The starting design was a 124-residue nanobody modelled against a DUF5615 domain-containing protein from a Thermoproteota archaeon. Every structure and outcome described here came from computational prediction, not from experiment.

Target sequence, possibly a single domain of the protein: MKVLTVGDLGIRGADDEEVLEAAAGLRVPLLSLDVKDFSRLHVSWLNGRMAHFGIILVSTKSLRILGPGGVAARVVEVLGWYRGQTGWVHYV

Starting nanobody: QVQLVESGGGLVQTGDSLRLSCAASGRLSDIFFLGWFRQAPGKERELVAAIFLFDDSTYYADFAKGRFTISRDNAKNMLYLRMSSLKPEDTAVYYCAAHRIGYSSGYDYDNFYWGQGTQVTVSS

In silico complex, binder last:
């Protein structure tokens, strides 16, 4: 089952805009390790007055420090903070 | 929590250059990017350029590419916009802005701190 969490699989040649459009269409947040590309895409959507249902950006540094379990716990916390809201971006 | 004060606007001629400055104060730890927006009479505010605080990379609107340069002096908490080859259609109030990390209820810039704006007028 493909979850719209864009870890390493989401980065491998997937069109980042197509991935964000898919997440927005499903009304779910997007999780990505590609901090630069999705930060720029967020600004592009803001300028185009389009909404997504949230983007969680995880740096490789944070993943290294916290490990996968620590990142997962942090993501759950962030999702609770922004439940149901649109247009937000949060770094882990 | 963040205060933004713009300066450097004025009346210039077509083809001139102008540098806008923005003094940022307060807590920047919750800021996604610093940027410049503009609003011409009868138009919506639009993004001109942004610097992302996590890596200092930049983003430019299409009309600004090649003519405008955003930069930042972290030691002085200053944000700059150098505008060159100015045209009458660049006439607008220019706003310094800080995009907060956090939620928004829409696309109406609720996640932003704003300066008061500085007028740029480009005559032919």

Residues are numbered sequentially along each chain, not by an antibody convention. The nanobody lay across a helical stretch of the target and the strand beside it. Its F32, in CDR1, rested against target S39, H42, V89 and Y91, while binder F33, L47, F52 and Y59 gathered around target V43. In CDR2, binder F54 covered target V35, S39 and Y91. From CDR3, H99 hydrogen-bonded to target H42, I101 met target H90, and Y109 and F112 lay against target L46. The framework reached target R49 through binder E44 and R45.

Each variant was made from the best design up to that point, called the parent, and compared with it.

## Variant 1: Y103E

Y103E scored level with the parent and was not kept. The CDR3 tyrosine had leaned on Q85 in a target loop, whereas the glutamate only grazed target Y82 and W88. Next door, binder G102 gained a main-chain hydrogen bond with target V89. Either the ring had contributed little or the new bond offset its loss.

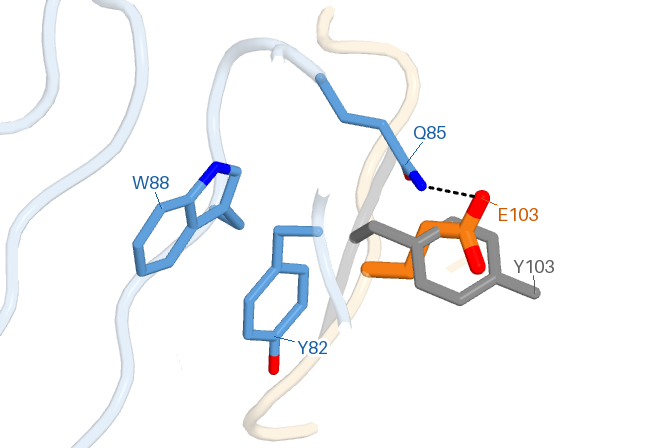
Y103E near target Y82, Q85 and W88, with the old side chain in gray, the new one in orange and target residues in blue. These views use one predicted model apiece and draw its polar contacts as dashes; only those that persist from model to model count as bonds in the text.

## Variant 2: I101Q

The CDR3 mutation I101Q scored above the parent. Isoleucine had rested against target H90, but glutamine hydrogen-bonded to the backbone of target Y91. Binder G102 also bonded to the main chain of target V89, and binder F32 traded contact with target Y91 for target L57, while binder Y107 lost its packing against target R49. An exposed strand offers backbone groups that an amide can satisfy and a hydrocarbon cannot, which probably explains the gain. This variant became the parent.

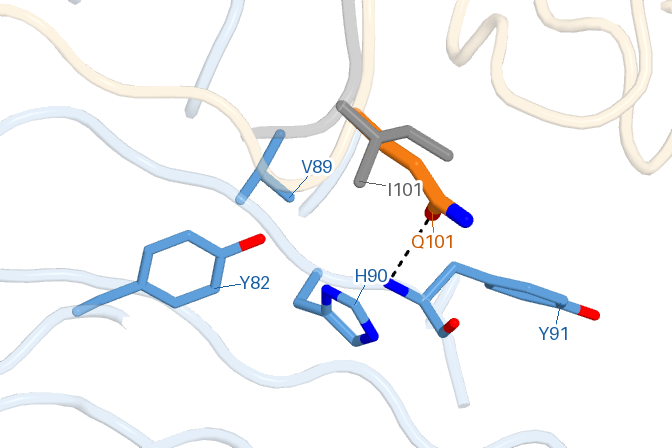
I101Q beside target V89, H90 and Y91.

## Variant 3: L53W and Q101I

Combining L53W with Q101I scored far below the parent, and the complex could not be modelled reliably. Binder L53, in CDR2, had made no lasting target contact, while Q101I removed the amide that bonded to target Y91. Since the starting design had docked with I101, suspicion fell on the tryptophan, whose bulk may have distorted CDR2.

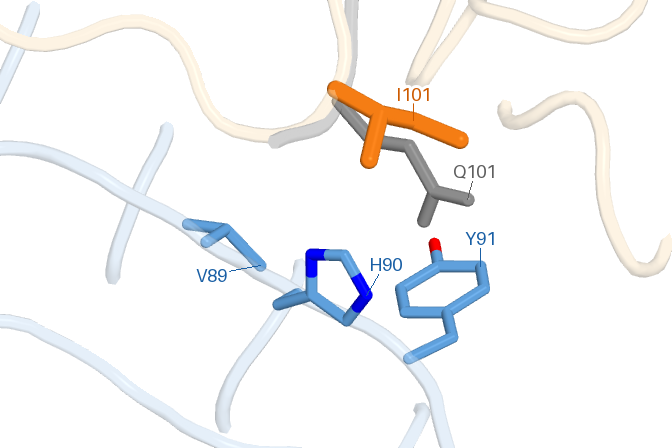
Q101I with target V89, H90 and Y91.

## Variant 4: F52I and H99R

A variant carrying F52I and H99R fell far below the parent, with no dependable placement on the target. Binder F52 had spread its ring over target S39, R40 and V43, and H99 had bonded to target H42. Isoleucine offers less flat surface, and arginine is longer than histidine and positively charged. Either change could have been responsible.

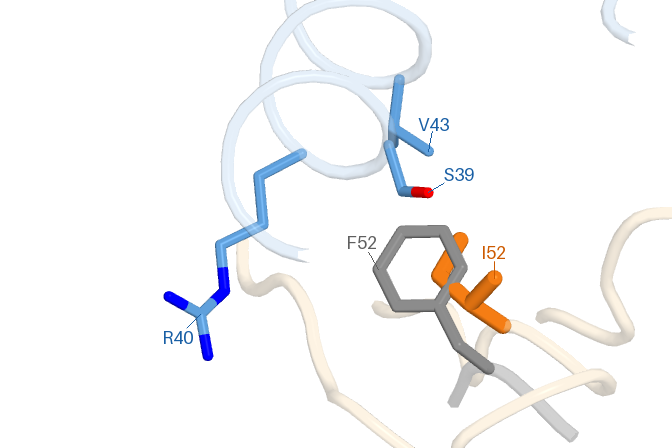
F52I by target S39, R40 and V43.

## Variant 5: H99D and Q101I

H99D together with Q101I also scored far below the parent and left the docking uncertain. The mutations replaced the binder's hydrogen-bonding partners for target H42 and Y91. This sequence differed from the starting design only by D99, which implicated the aspartate. Its short side chain may have brought a charge into the interface without reaching H42.

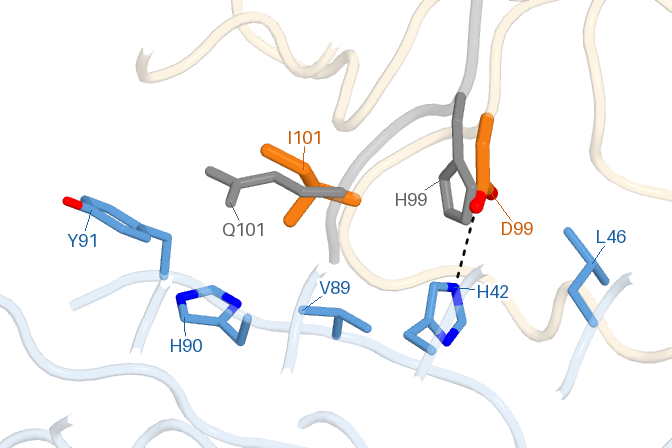
Q101I and H99D with target H42, L46, V89, H90 and Y91.

## Variant 6: D108N

With D108N, the design scored about the same as the parent, which was retained. The CDR3 aspartate had only brushed target R49, and the neutral asparagine made no persistent contact. Opposite charges lay near each other here, but their attraction apparently mattered little.

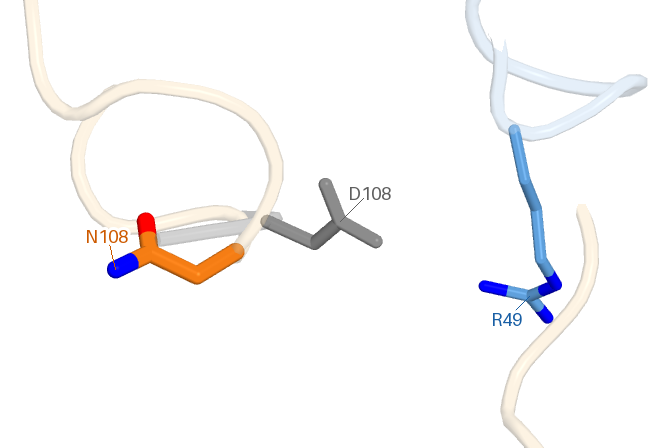
D108N near target R49.

## Variant 7: F52Q and Q101E

The pair F52Q and Q101E scored far below the parent and yielded no trustworthy complex. F52Q put a polar side chain where a ring had covered target V43 and its neighbours. Q101E replaced the amide bonded to the backbone of target Y91 with a carboxylate, which cannot normally donate a hydrogen bond. Both changes were plausible causes.

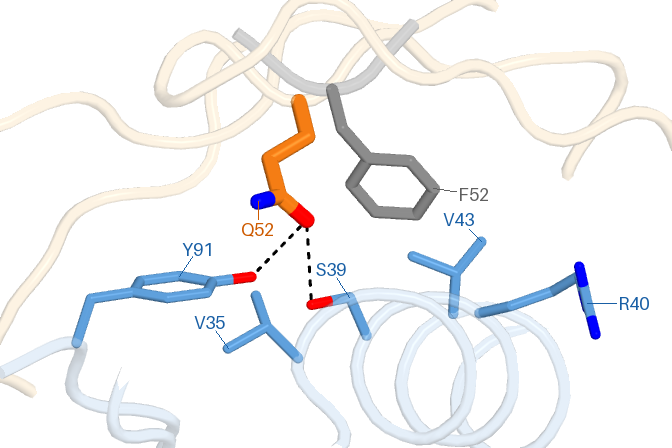
F52Q with target V35, S39, R40, V43 and Y91.

## Variant 8: F33K and F112Y

Introducing F33K and F112Y put the design far below the parent, without a credible binding position. Binder F33 had contacted target V43, and binder F112 had contacted target L46. Lysine brought a charge and tyrosine a hydroxyl toward these nonpolar helix residues. Burying unpaired polar groups is generally costly, although the share of each mutation remained unknown.

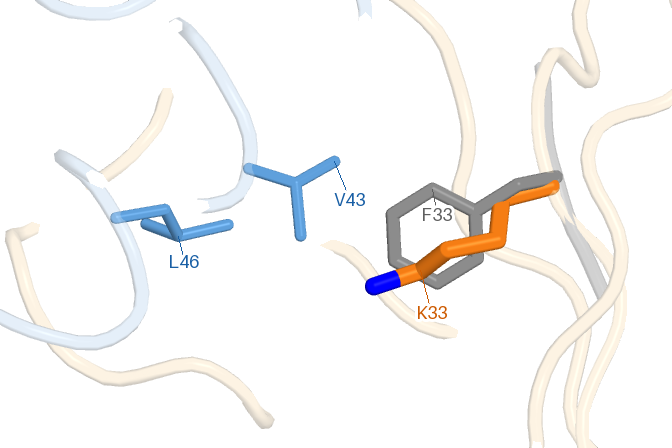
F33K beside target V43 and L46.

## Variant 9: F32W and Y59S

Far below the parent came the variant with F32W and Y59S, for which no docking was convincing. Binder F32 had nestled among target S39, H42, L57 and V89, and binder Y59 had covered target R40, V43 and S44. Tryptophan may have crowded the first site, while serine would have left much of the second bare.

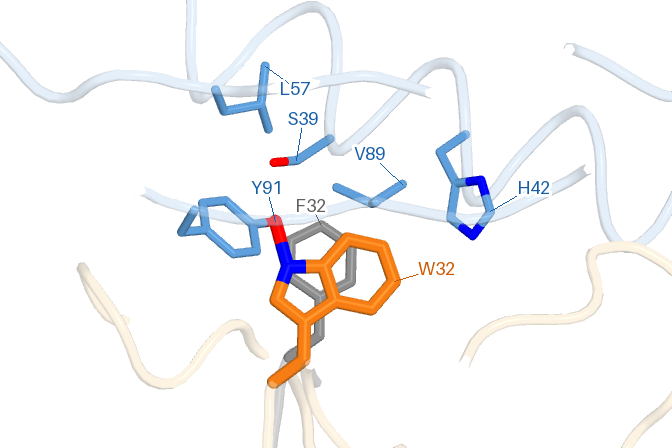
F32W among target S39, H42, L57, V89 and Y91.

## Variant 10: S57P

S57P scored below the parent, and its position on the target was uncertain. The CDR2 serine had made only glancing contact with target R40, so lost contact hardly explained the result. Proline restricts the backbone and lacks an amide hydrogen, and it may have altered the loop carrying binder F52 and F54.

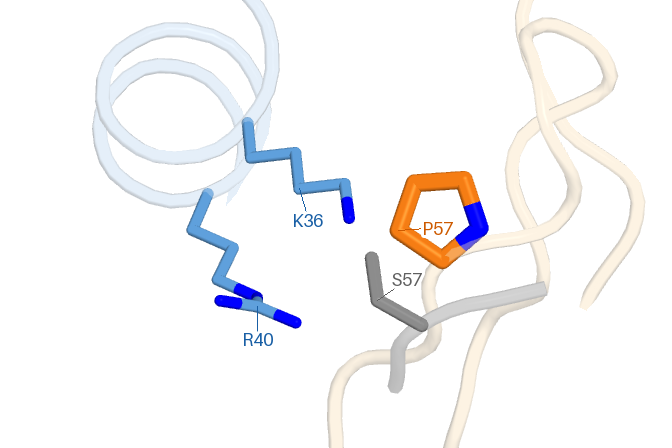
S57P near target K36 and R40.

## Variant 11: H99E and F112L

H99E with F112L scored far above the parent. Like the histidine before it, binder E99 hydrogen-bonded to target H42, but it also lay closely against that residue. Binder L112 preserved the contact with target L46 using a smaller nonpolar side chain, and binder Y109 gained packing against target R49. Glutamate is one methylene longer than aspartate, so it may have reached H42 where D99 could not. The gain belonged to the pair, and both mutations were carried forward.

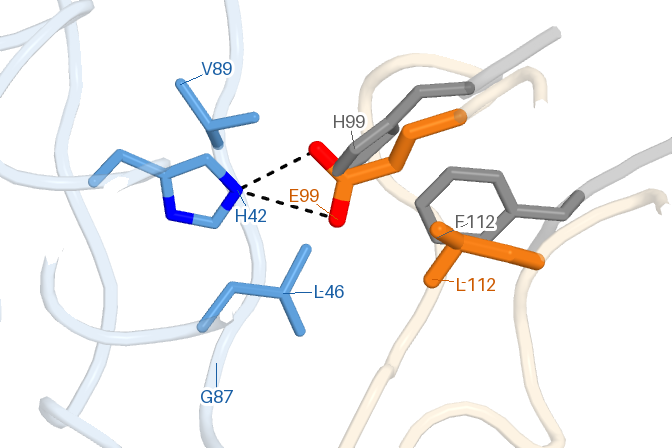
H99E and F112L with target H42, L46, G87 and V89.

## Variant 12: S105P and Y109H

The CDR3 mutations S105P and Y109H scored on a par with the parent and were set aside. Binder S105 had bonded to the backbone of target G87, whereas proline found no regular partner. Binder Y109 had lain against target L46 and R49 and bonded to the latter, but histidine met target Q85 instead.

The nanobody shifted, bringing its F32 and Q101 against target Y91 and its F37 against target L46. Binder L47 lost its hold on target N47, and the bond from binder G102 to target V89 disappeared. These gains and losses apparently balanced.

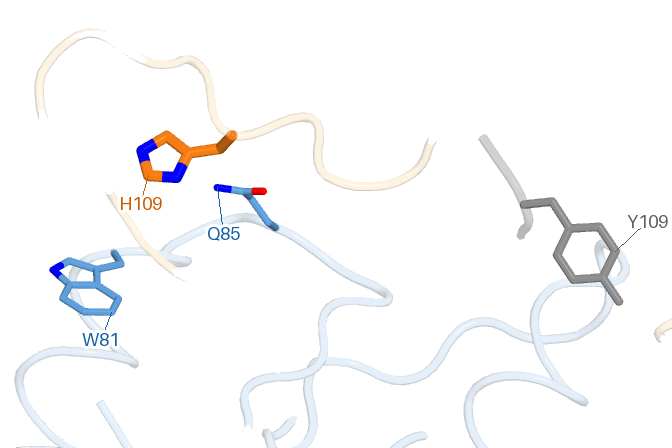
Y109H near target W81 and Q85, with the old binder superimposed on the new pose.

## Variant 13: F54Y and Y59M

Together, F54Y and Y59M scored above the parent. Binder Y54 kept the ring contacts with target V35, S39 and Y91 and added a hydrogen bond to S39, a partner suited to its new hydroxyl. Binder M59 still covered target R40 and V43 but no longer reached S44.

The nanobody moved, gaining contacts from its F32 to target Y91 and from its E44 to target R49. Meanwhile its G102, S104 and Y107 lost interactions with target V89, T86 and A51, respectively. The bond to S39 was a plausible source of the gain, but neither mutation was tested alone. Both entered the new parent.

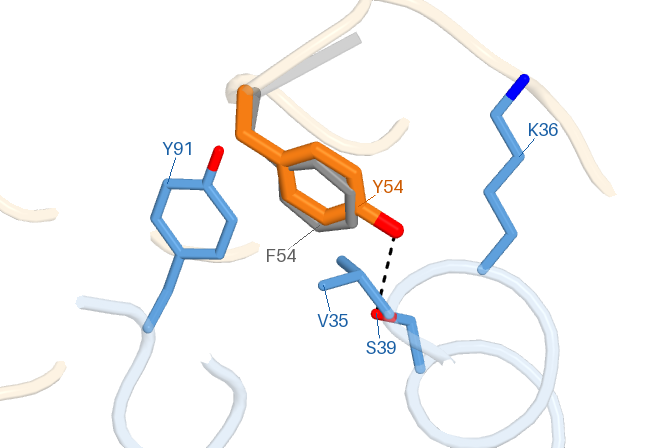
F54Y with target V35, K36, S39 and Y91.

## Variant 14: F32V

On its own, F32V scored below the parent. The phenylalanine had bridged target S39 and H42 in the helix and L57, V89 and Y91 in the strands, whereas valine reached only Y91. The bond from binder Y54 to target S39 was lost as well. Valine was probably too small to fill this hollow.

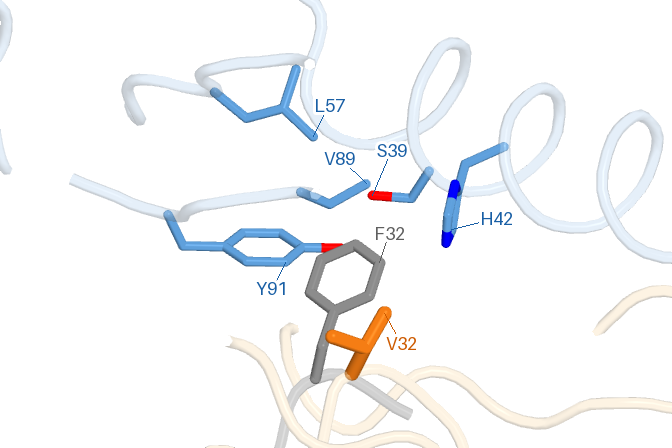
F32V among target S39, H42, L57, V89 and Y91.

## Variant 15: D55W and L112E

D55W paired with L112E scored far below the parent. Binder D55 had scarcely met target K36, while tryptophan lay across target V35, K36, S39 and Y91. However, E112 kept only a faint contact with target L46, where leucine had packed. Binder E44 also lost its salt bridge and packing with target R49, and binder L47 its packing with target N47. A charge beside L46 may have loosened this side of the interface, though the tryptophan could have contributed despite its added contacts.

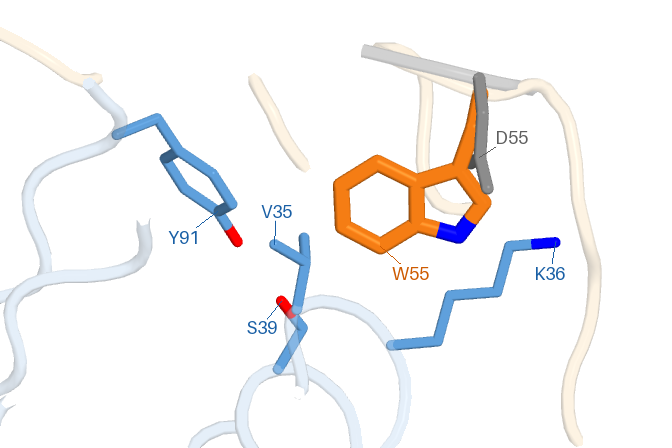
D55W beside target V35, K36, S39 and Y91.

## Variant 16: F32W and Y107A

The design bearing F32W and Y107A ended far below the parent. Binder W32 retained target S39, H42 and V89 but lost L57 and Y91. Binder Y107 had merely skimmed target Q85, and alanine made no sustained contact. Both variants containing W32 fared poorly, suggesting that the larger ring fitted badly, but each carried another mutation and Y107 might have supported the shape of CDR3.

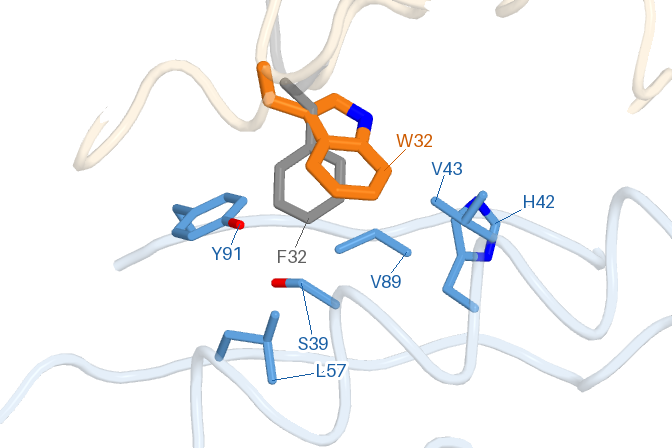
F32W with target S39, H42, V43, L57, V89 and Y91.

## Variant 17: E99S

E99S scored below the parent. The glutamate had both bonded to and pressed against target H42, while serine held no lasting contact. As the nanobody shifted, its G102 exchanged a bond with target Y82 for one with target V89, its Y107 and Y109 gained target A51 and L46, and its F32 lost target Y91. This single mutation supported a role for E99 itself, presumably because it could reach H42 with a hydrogen-bond acceptor.

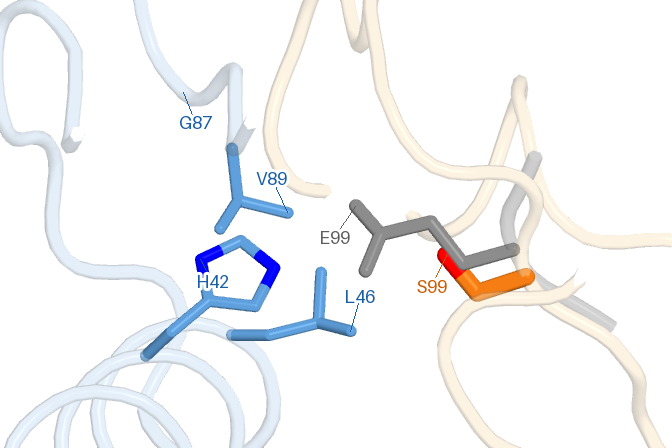
E99S with target H42, L46, G87 and V89.

## The final design and its target

The best design was variant 13, carrying F54Y, Y59M, H99E, I101Q and F112L. It scored far above the starting nanobody, and its interface was predicted with confidence.

Final sequence: QVQLVESGGGLVQTGDSLRLSCAASGRLSDIFFLGWFRQAPGKERELVAAIFLYDDSTMYADFAKGRFTISRDNAKNMLYLRMSSLKPEDTAVYYCAAERQGYSSGYDYDNLYWGQGTQVTVSS

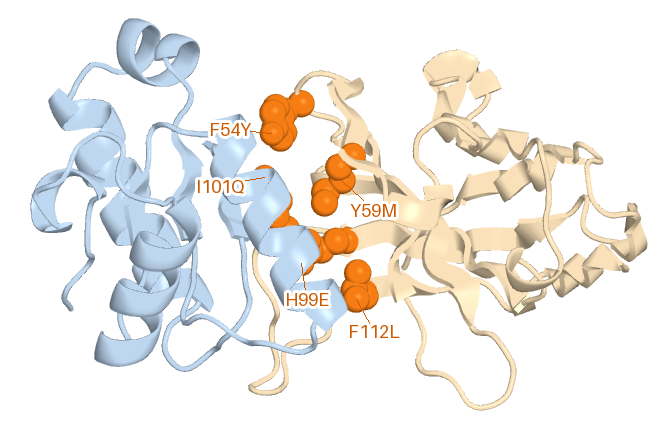
The final complex, with the target in pale blue, the binder in pale orange and side chains that differ from the start as orange spheres.

The predictions favored nonpolar cover for the target helix: binder F33, L47, F52 and M59 around V43, and binder F33 and L112 against L46. In the hollow between helix and strands, phenylalanine at binder position 32 did better than valine and probably better than tryptophan.

Among polar groups, the models preferred a glutamate at binder position 99 for target H42 and a glutamine at 101 for the backbone of target Y91. A tyrosine at 54, able to pack and also bond to target S39, was part of an improved pair. Framework E44 and R45 held target R49 in the final model, while changes at binder 103, 105, 108 and 109 made little difference.

The predictions argued against proline at binder position 57, tryptophan at 53, and short side chains at 32 or 99. Less certainly, since the mutations came in pairs, they disfavored removing the ring at 52 or placing charges against target V43 and L46.